# Side-chain swaps in a minibinder against a putative restriction endonuclease domain

The target was a bacterial protein containing a putative restriction endonuclease domain, and the binder had 87 residues.

Target sequence: MIGTLTQWEEIVRDPALQDLPYKIETNARGQLILSPHKKTHSHQQAQILLLLQHLRGGKLLVECAVRTSDGVKVADVAWASDERYEAAGSLFEQAPELCIEVKSEANTWEELAYKRGLYLAAGAREVWICDEAGTLRFFDADGERTTSALVPEAPVRL

Starting binder: MPKIKRIIIWIEGNNLVAVMETEDGNLLVVRVRKPDRFFRDEKLRLKAIAFAIQEALEKFENLKSGNYDYFELDLEDFELLLEELEQ

A model of the two together, with the target as the first chain:
Amino acid sequence: MIGTLTQWEEIVRDPALQDLPYKIETNARGQLILSPHKKTHSHQQAQILLLLQHLRGGKLLVECAVRTSDGVKVADVAWASDERYEAAGSLFEQAPELCIEVKSEANTWEELAYKRGLYLAAGAREVWICDEAGTLRFFDADGERTTSALVPEAPVRL
Amino acid sequence: MPKIKRIIIWIEGNNLVAVMETEDGNLLVVRVRKPDRFFRDEKLRLKAIAFAIQEALEKFENLKSGNYDYFELDLEDFELLLEELEQ
């Protein structure tokens, strides 16, 4: 069986795994899930980072590992208050307040909706999904929102 | 050669199993058999995963497109790699 907390720390420290051009996640069944990075995915992440660069306090993160009920998931972009950031070890046991996923051709809307639920259950206050065109959708525990409560000025289109 | 969409890896008995899904819908199943004591050490398990991924990628580049059941990696090569990684 794989997927223990000790295993995550070993995964992030293993040079052979970290040199692979894949994002590594786990699930509750003890499996490793590797997904390739895409060129469009990297561009959208950079645009989101620029959008969020003016947030006061907290930490803006990329490839942020979060403990969920279905293993460790890696948010493409996240923002965490100082409190949650300082409480985290090698991964967030309580999700950052904001978790963001960028859609690529390699994942489906159903997969992203599933991860969204995992982040919210792990304590995220908002989850954003950015599609291939750069359109942002904002979600909280009550469902989809027209605007972000955390970042009210966030545009719908990057 | 088709691009890899996803790789899922787990342990099944005395086998480390990797399923590689391509963007065109094909699957490649790789199994690496090893001694039982090997799976009790988490550090060795992680090194076995890295080895299985590397071997599967190299063999996959040499395969024609199509649906695949599986192939088994050479345990002898795997043990040699593990000895090098533990240095």
């Amino acid at each position: 069986m794989i997927g223990t907390l000790t295993q995550w720390e070993e995964i992030v420290r293993d040079p052979a795994l970290q040199d692979l051009p894949y994002k590594i996640e786990t699930n509750a069944r003890g499996q490793l899930i590797l997904s390739p990075h895409k060129k469009t995915h990297s561009h959208q992440q950079a645009q989101i980072l620029l959008l969020l660069q003016h947030l006061r306090g907290g930490k803006l993160l990329v490839e942020c590992a979060v403990r969920t009920s279905d293993g460790v998931k890696v948010a493409d972009v996240a923002w965490a208050s100082d409190e949650r950031y300082e409480a985290a070890g090698s991964l967030f046991e309580q999700a950052p307040e904001l978790c963001i996923e960028v859609k690529s051709e390699a994942n489906t809307w159903e997969e992203l909706a599933y991860k969204r639920g995992l982040y919210l259950a792990a304590g995220a206050r908002e989850v954003w999904i950015c599609d291939e065109a750069g359109t942002l959708r904002f979600f909280d525990a009550d469902g989809e929102r027209t605007t972000s409560a955390l970042v009210p000025e966030a545009p719908v289109r990057l | 050669m088709p691009k890899i969409k996803r790789i899922i890896i787990w342990i099944e008995g005395n086998n480390l199993v990797a399923v590689m899904e391509t963007e065109d819908g094909n699957l490649l199943v790789v199994r690496v058999r090893k001694p039982d004591r090997f799976f009790r050490d988490e550090k060795l398990r992680l090194k076995a995963i890295a080895f299985a991924i590397q071997e599967a990628l190299e063999k996959f580049e040499n395969l024609k497109s199509g649906n695949y059941d599986y192939f088994e990696l050479d345990l002898e090569d795997f043990e040699l790699l593990l000895e090098e990684l533990e240095q």

The site comprised the target's N-terminal loop, a helical patch around Glu10 to Leu17, a strand from Gln31 to Pro36, and nearby residues including Tyr22, Lys38 and Ala106. Initially, Ile7 and Ile9 in the binder's first strand made backbone hydrogen bonds to target Leu34 and Leu32. Leu46, Ile49, Ala50 and Ile53 in its second helix lay against the target.

All structures and binding changes were computed, and none was confirmed by measurement. Each mutant was compared with its parent, the best design up to that point.

## Arg6 to Met and Trp10 to Gln

These two first-strand swaps brought no predicted change in binding. Met6 stayed against target Ile33 but lost arginine's salt bridge to Glu111 and hydrogen bond to the Ala106 backbone. Gln10 hydrogen-bonded to target Gln31, where tryptophan had rested. Either the lost contacts mattered little or the new bond offset them. The parent was kept.

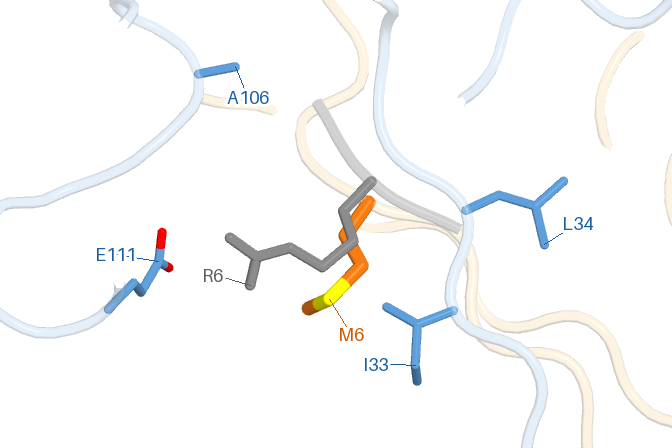
Arg6 to Met near target Ile33, Leu34, Ala106 and Glu111, with the old side chain gray, the new one orange and target residues blue. Throughout, dashed lines are the polar contacts of just the one model drawn; only those that persist from model to model count as bonds in the text.

## Ile9 to Asp and Glu23 to Trp

This mutant was expected to bind far more weakly than the parent and was discarded. It could not be placed reliably on the target. Aspartate probably put a charge among hydrophobic residues at the strand pairing, while tryptophan could not form loop residue Glu23's salt bridge to target Lys38. Either swap could have contributed.

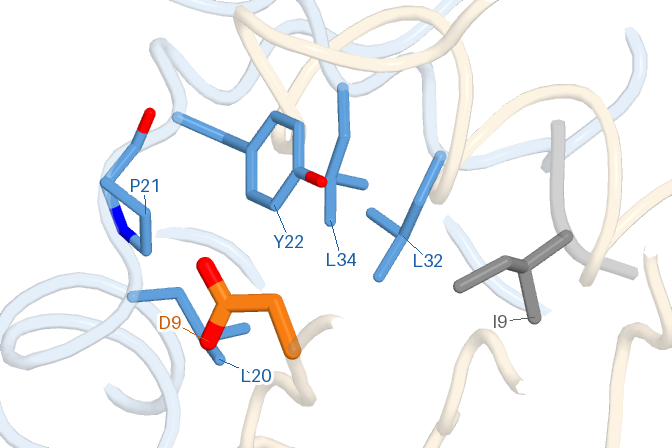
Ile9 to Asp, overlaid on the parent's pose, near target Leu20, Pro21, Tyr22, Leu32 and Leu34.

## Arg40 to Lys

In the model, the Lys40 mutant seemed to bind about as strongly as the parent, which was retained. The swap preserved a positive charge in the first helix, where neither side chain made lasting contact with the target.

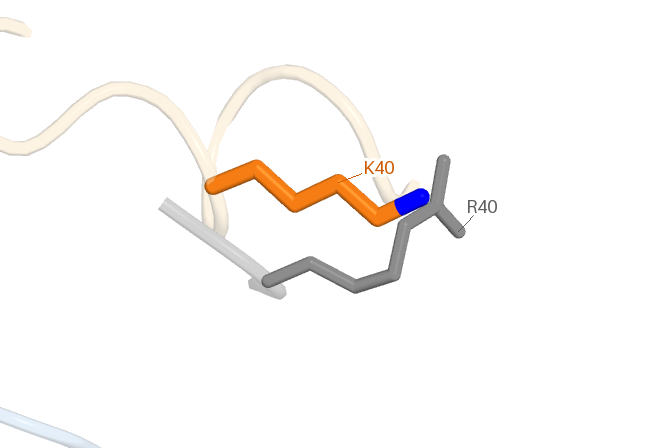
Arg40 to Lys, with no target residue close enough to draw.

## Lys5 to Leu and Lys47 to Arg

These swaps were examined together, and predicted binding was unaffected. In the first strand, Lys5 had leaned on target Ala106, whereas leucine only brushed that region. In the second helix, both residues at 47 grazed target Asp14. Binder Glu23 lost its salt bridge while Arg45 gained a hydrogen bond to the target Leu5 backbone, perhaps an even trade. The parent stayed.

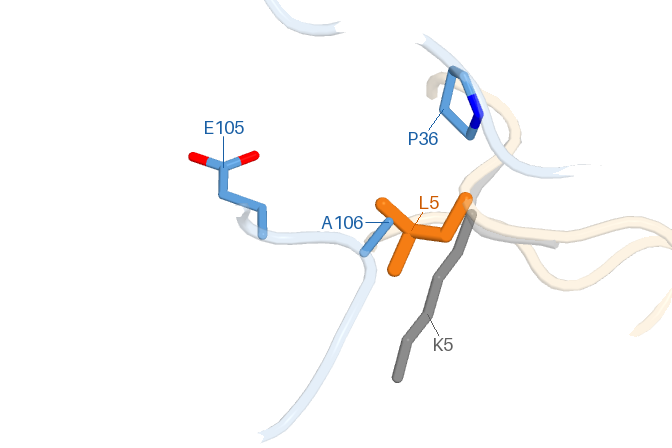
Lys5 to Leu beside target Pro36, Glu105 and Ala106.

## Pro2 to Leu

Pro2 to Leu gave no computed change in binding and was not adopted. Neither residue in this terminal loop engaged the target steadily, although binder Ile11 moved from target Ile2 to Leu5.

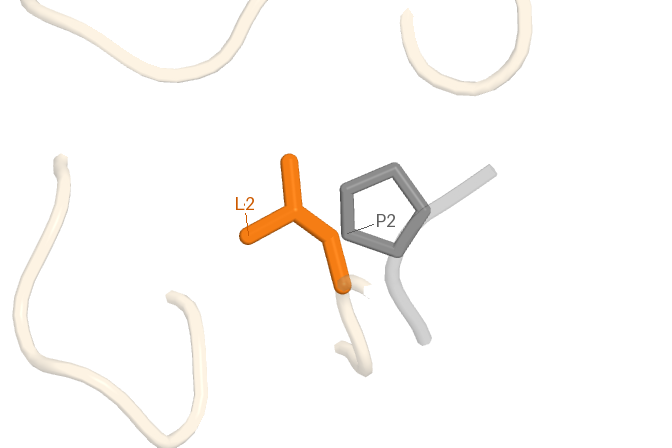
Pro2 to Leu, with no target residue within drawing range.

## Glu42 to Lys

The Lys42 mutant was expected to show binding on par with the parent, which was kept. A positive charge near target Glu10 might look attractive, but lysine, like the original glutamate in this second-helix position, only skimmed it and formed no salt bridge.

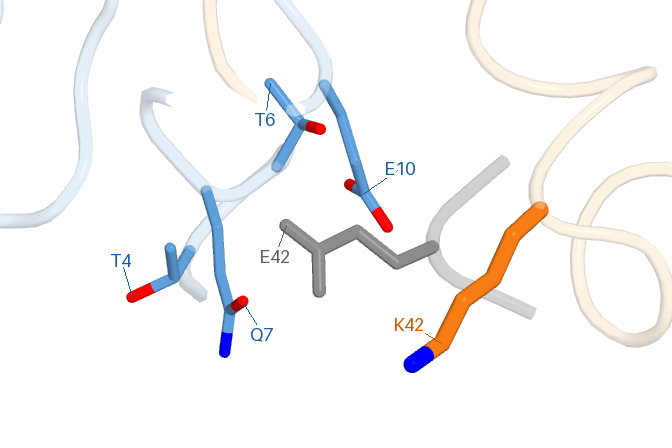
Glu42 to Lys near target Thr4, Thr6, Gln7 and Glu10.

## Ala56 to Leu

The Leu56 mutant appeared, by prediction, to bind far more strongly and became the parent. Neither side chain at this second-helix position made steady target contact, but the pose shifted. Binder Ile9 and Ile11 settled against target Leu5, while Arg6 lost its hold on Ile33 and Ala106, and Ile7 left Tyr22. The larger residue may have altered the binder's internal packing, though the contacts do not establish the cause.

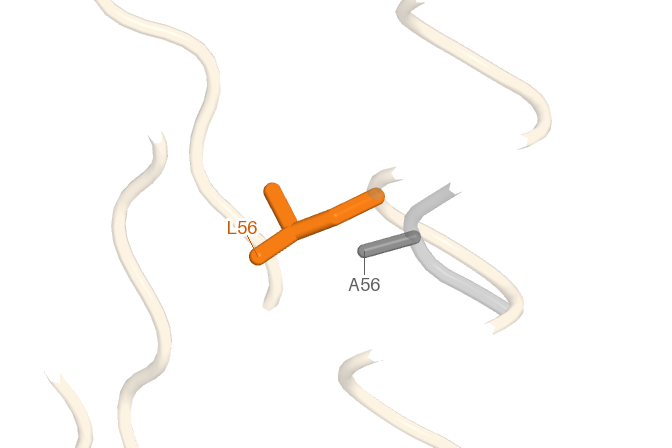
Ala56 to Leu, with no target residue near enough to show.

## Leu16 to Met

Methionine was tried at position 16 in the second strand, and modelled binding was unaffected. It just reached target Leu5, where leucine had made no steady contact, but so light a touch presumably added little. The swap was dropped.

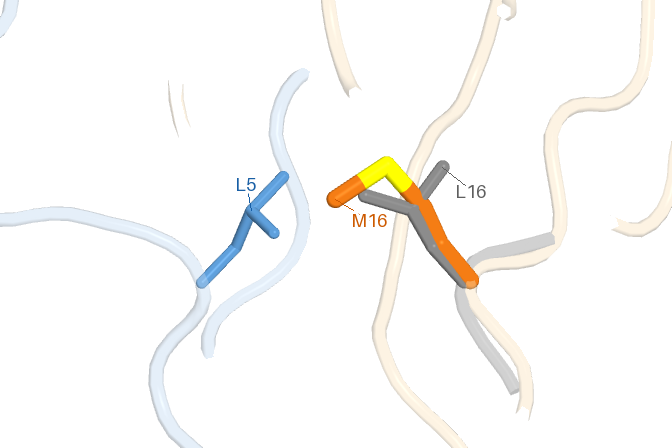
Leu16 to Met beside target Leu5.

## Asp77 to Glu and Leu80 to Lys

This third-helix pair produced no predicted change in binding and was not kept. Neither position engaged the target before or after. Binder Glu84 lost a hydrogen bond to target Gln31 at no apparent cost.

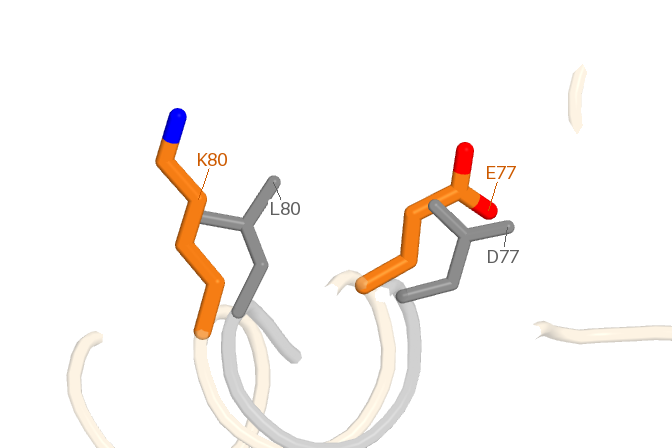
Asp77 to Glu and Leu80 to Lys, with no target residue close enough to draw.

## Arg6 to Glu

The Glu6 mutant was expected to bind on par with the parent, which remained in place. In the shifted pose, arginine merely grazed target Leu34 and Ser35, and glutamate similarly grazed Ile33 and Leu34. With no salt bridge left here, charge probably mattered little.

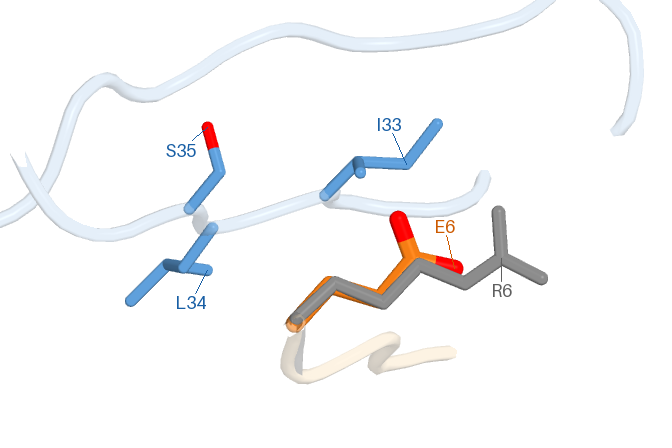
Arg6 to Glu beside target Ile33, Leu34 and Ser35.

## Glu12 to Ala

The Ala12 mutant seemed to bind less strongly in the calculation and was rejected. Glu12, in the first strand, had no steady target partner, and alanine scarcely reached target Met1, so the contacts leave the loss unexplained.

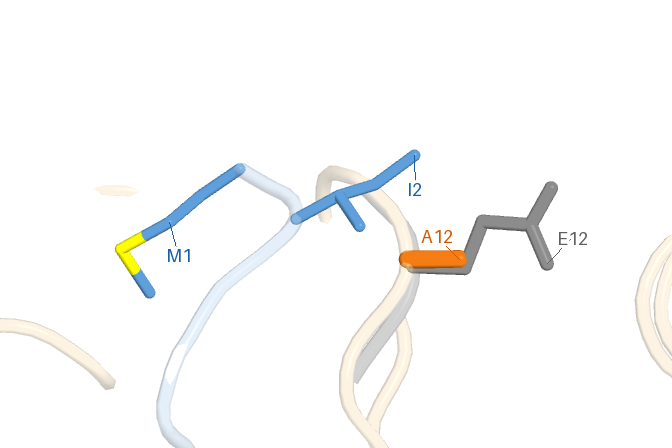
Glu12 to Ala near target Met1 and Ile2.

## Arg6 to Glu and Ala50 to Leu

When these swaps were combined, predicted binding was enhanced, and both were carried forward. Ala50 had no steady contact in the parent, whereas leucine reached from the second helix to target Ala16 and Leu17. Glu6 remained peripheral and had been neutral alone, so the gain probably came from the longer side chain at 50 filling space against the target helix.

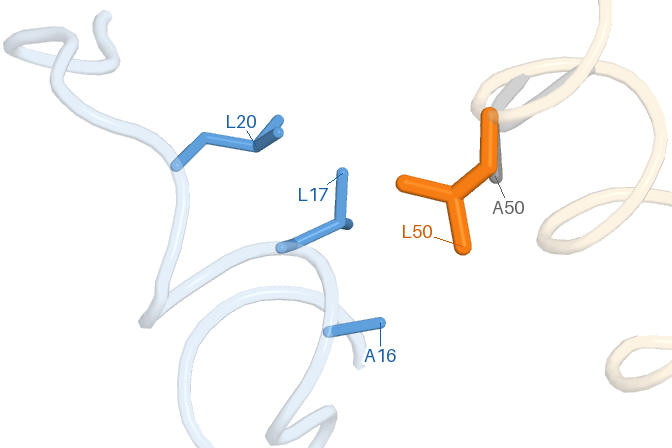
Ala50 to Leu facing target Ala16, Leu17 and Leu20.

## Leu50 to Gln

Leu50 to Gln made no computed difference to binding, and leucine stayed. Glutamine kept the contact with target Ala16 and exchanged that with Leu17 for a hydrogen bond to Asp14. This patch apparently accepted either a hydrophobic or a polar side chain of sufficient reach.

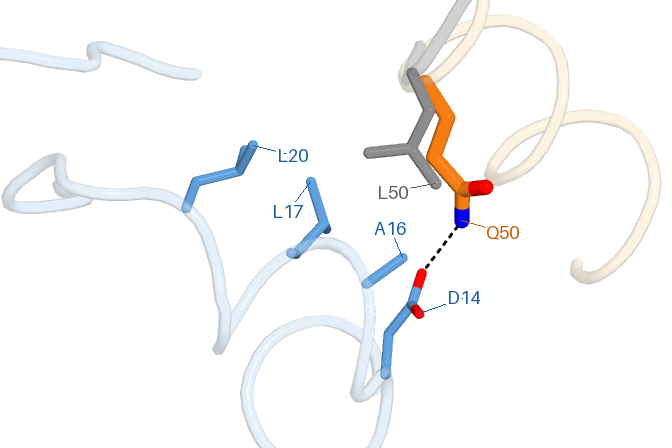
Leu50 to Gln among target Asp14, Ala16, Leu17 and Leu20.

## Ile9 to Tyr

The Tyr9 mutant was expected to show far weaker binding and was discarded. Tyrosine kept the backbone hydrogen bond to target Leu32 and lay against that residue instead of Leu5. The pose shifted: binder Ile7 gained contacts, but Ile11 left Leu5, and Glu42 lost its salt bridge to target Arg13. The ring was probably too bulky for the parent's arrangement.

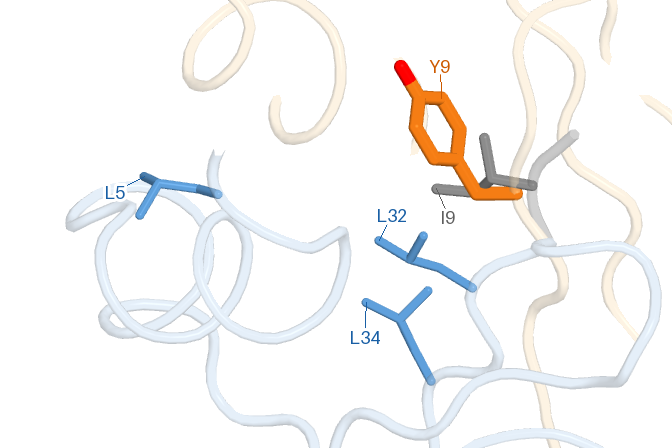
Ile9 to Tyr among target Leu5, Leu32 and Leu34.

## Ile9 to Met and Glu23 to Gln

This mutant seemed, in the model, to bind about as strongly as the parent, which was retained. Like tyrosine, methionine kept the backbone bond and traded target Leu5 for Leu32, but the pose held, perhaps because its chain is slim and flexible. Gln23 gave up the salt bridge to target Lys38 and rested on Ala106.

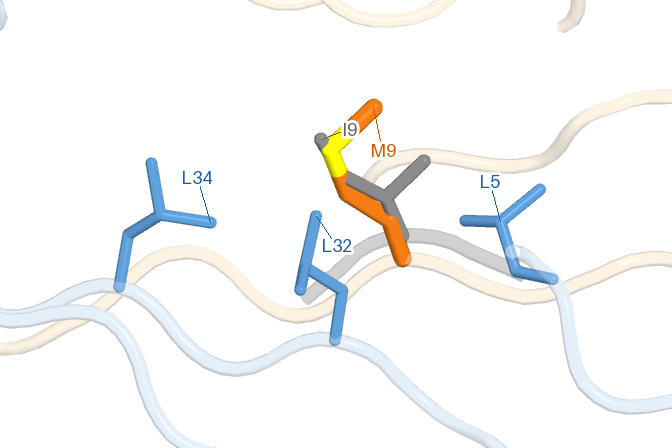
Ile9 to Met among target Leu5, Leu32 and Leu34.

## Leu57 to Ser

Serine was examined at position 57 in the second helix. Predicted binding was enhanced, and this mutant became the parent. Leucine had brushed target Tyr22, while serine made no steady contact. However, binder Ile7 regained Tyr22 and Ile53 met target Leu34, suggesting that removing bulk let these neighbours settle closer.

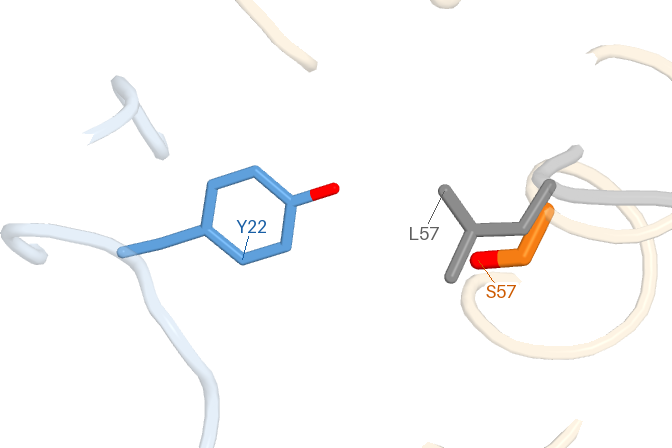
Leu57 to Ser near target Tyr22.

## Ile11 to Asn and Leu50 to Val

These swaps gave a worse predicted binder and were rejected. Asn11, in the first strand, still touched target Leu5, and Val50 still met Ala16 and Leu17, but binder Ile9 lost side-chain contact with target Leu32. A polar amide against leucine or a shorter reach at 50 could have been responsible; the two were not tested separately.

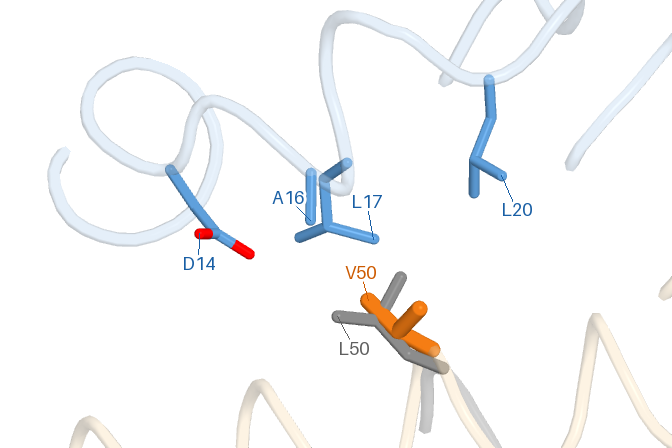
Leu50 to Val facing target Asp14, Ala16, Leu17 and Leu20.

## The resulting design

The best design carried Arg6 to Glu, Ala50 to Leu, Ala56 to Leu and Leu57 to Ser. It was predicted to bind far more strongly than the start, with a confidently modelled interface.

Final binder: MPKIKEIIIWIEGNNLVAVMETEDGNLLVVRVRKPDRFFRDEKLRLKAILFAIQELSEKFENLKSGNYDYFELDLEDFELLLEELEQ

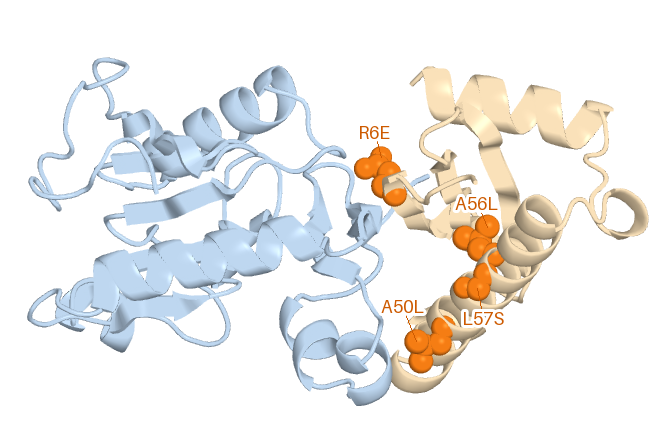
The final complex, with the target pale blue, the binder pale orange and side chains changed from the start as orange spheres.

## What the target wants

The predictions favored a binder strand paired through Ile7 and Ile9 with target Leu34 and Leu32, and hydrophobic side chains at 9, 11 and 49 around target Leu5. Position 9 suited isoleucine and tolerated methionine alongside Gln23. Binder Ile4 and Ile7 covered target Tyr22, while Ile53 met Leu20 and Leu34.

On the second helix, the models favored leucine or glutamine at 50 to reach the target's Ala16 patch, leucine at 56 and a small serine at 57. Binder Glu23, Glu42 and Arg45 formed salt bridges with target Lys38, Arg13 and Glu10, respectively, though the first appeared dispensable.

The predictions argued against tyrosine at 9, alanine at 12, and the pairs Asp9 with Trp23 and Asn11 with Val50. Overall, they rewarded shape fit more than changes in peripheral charge.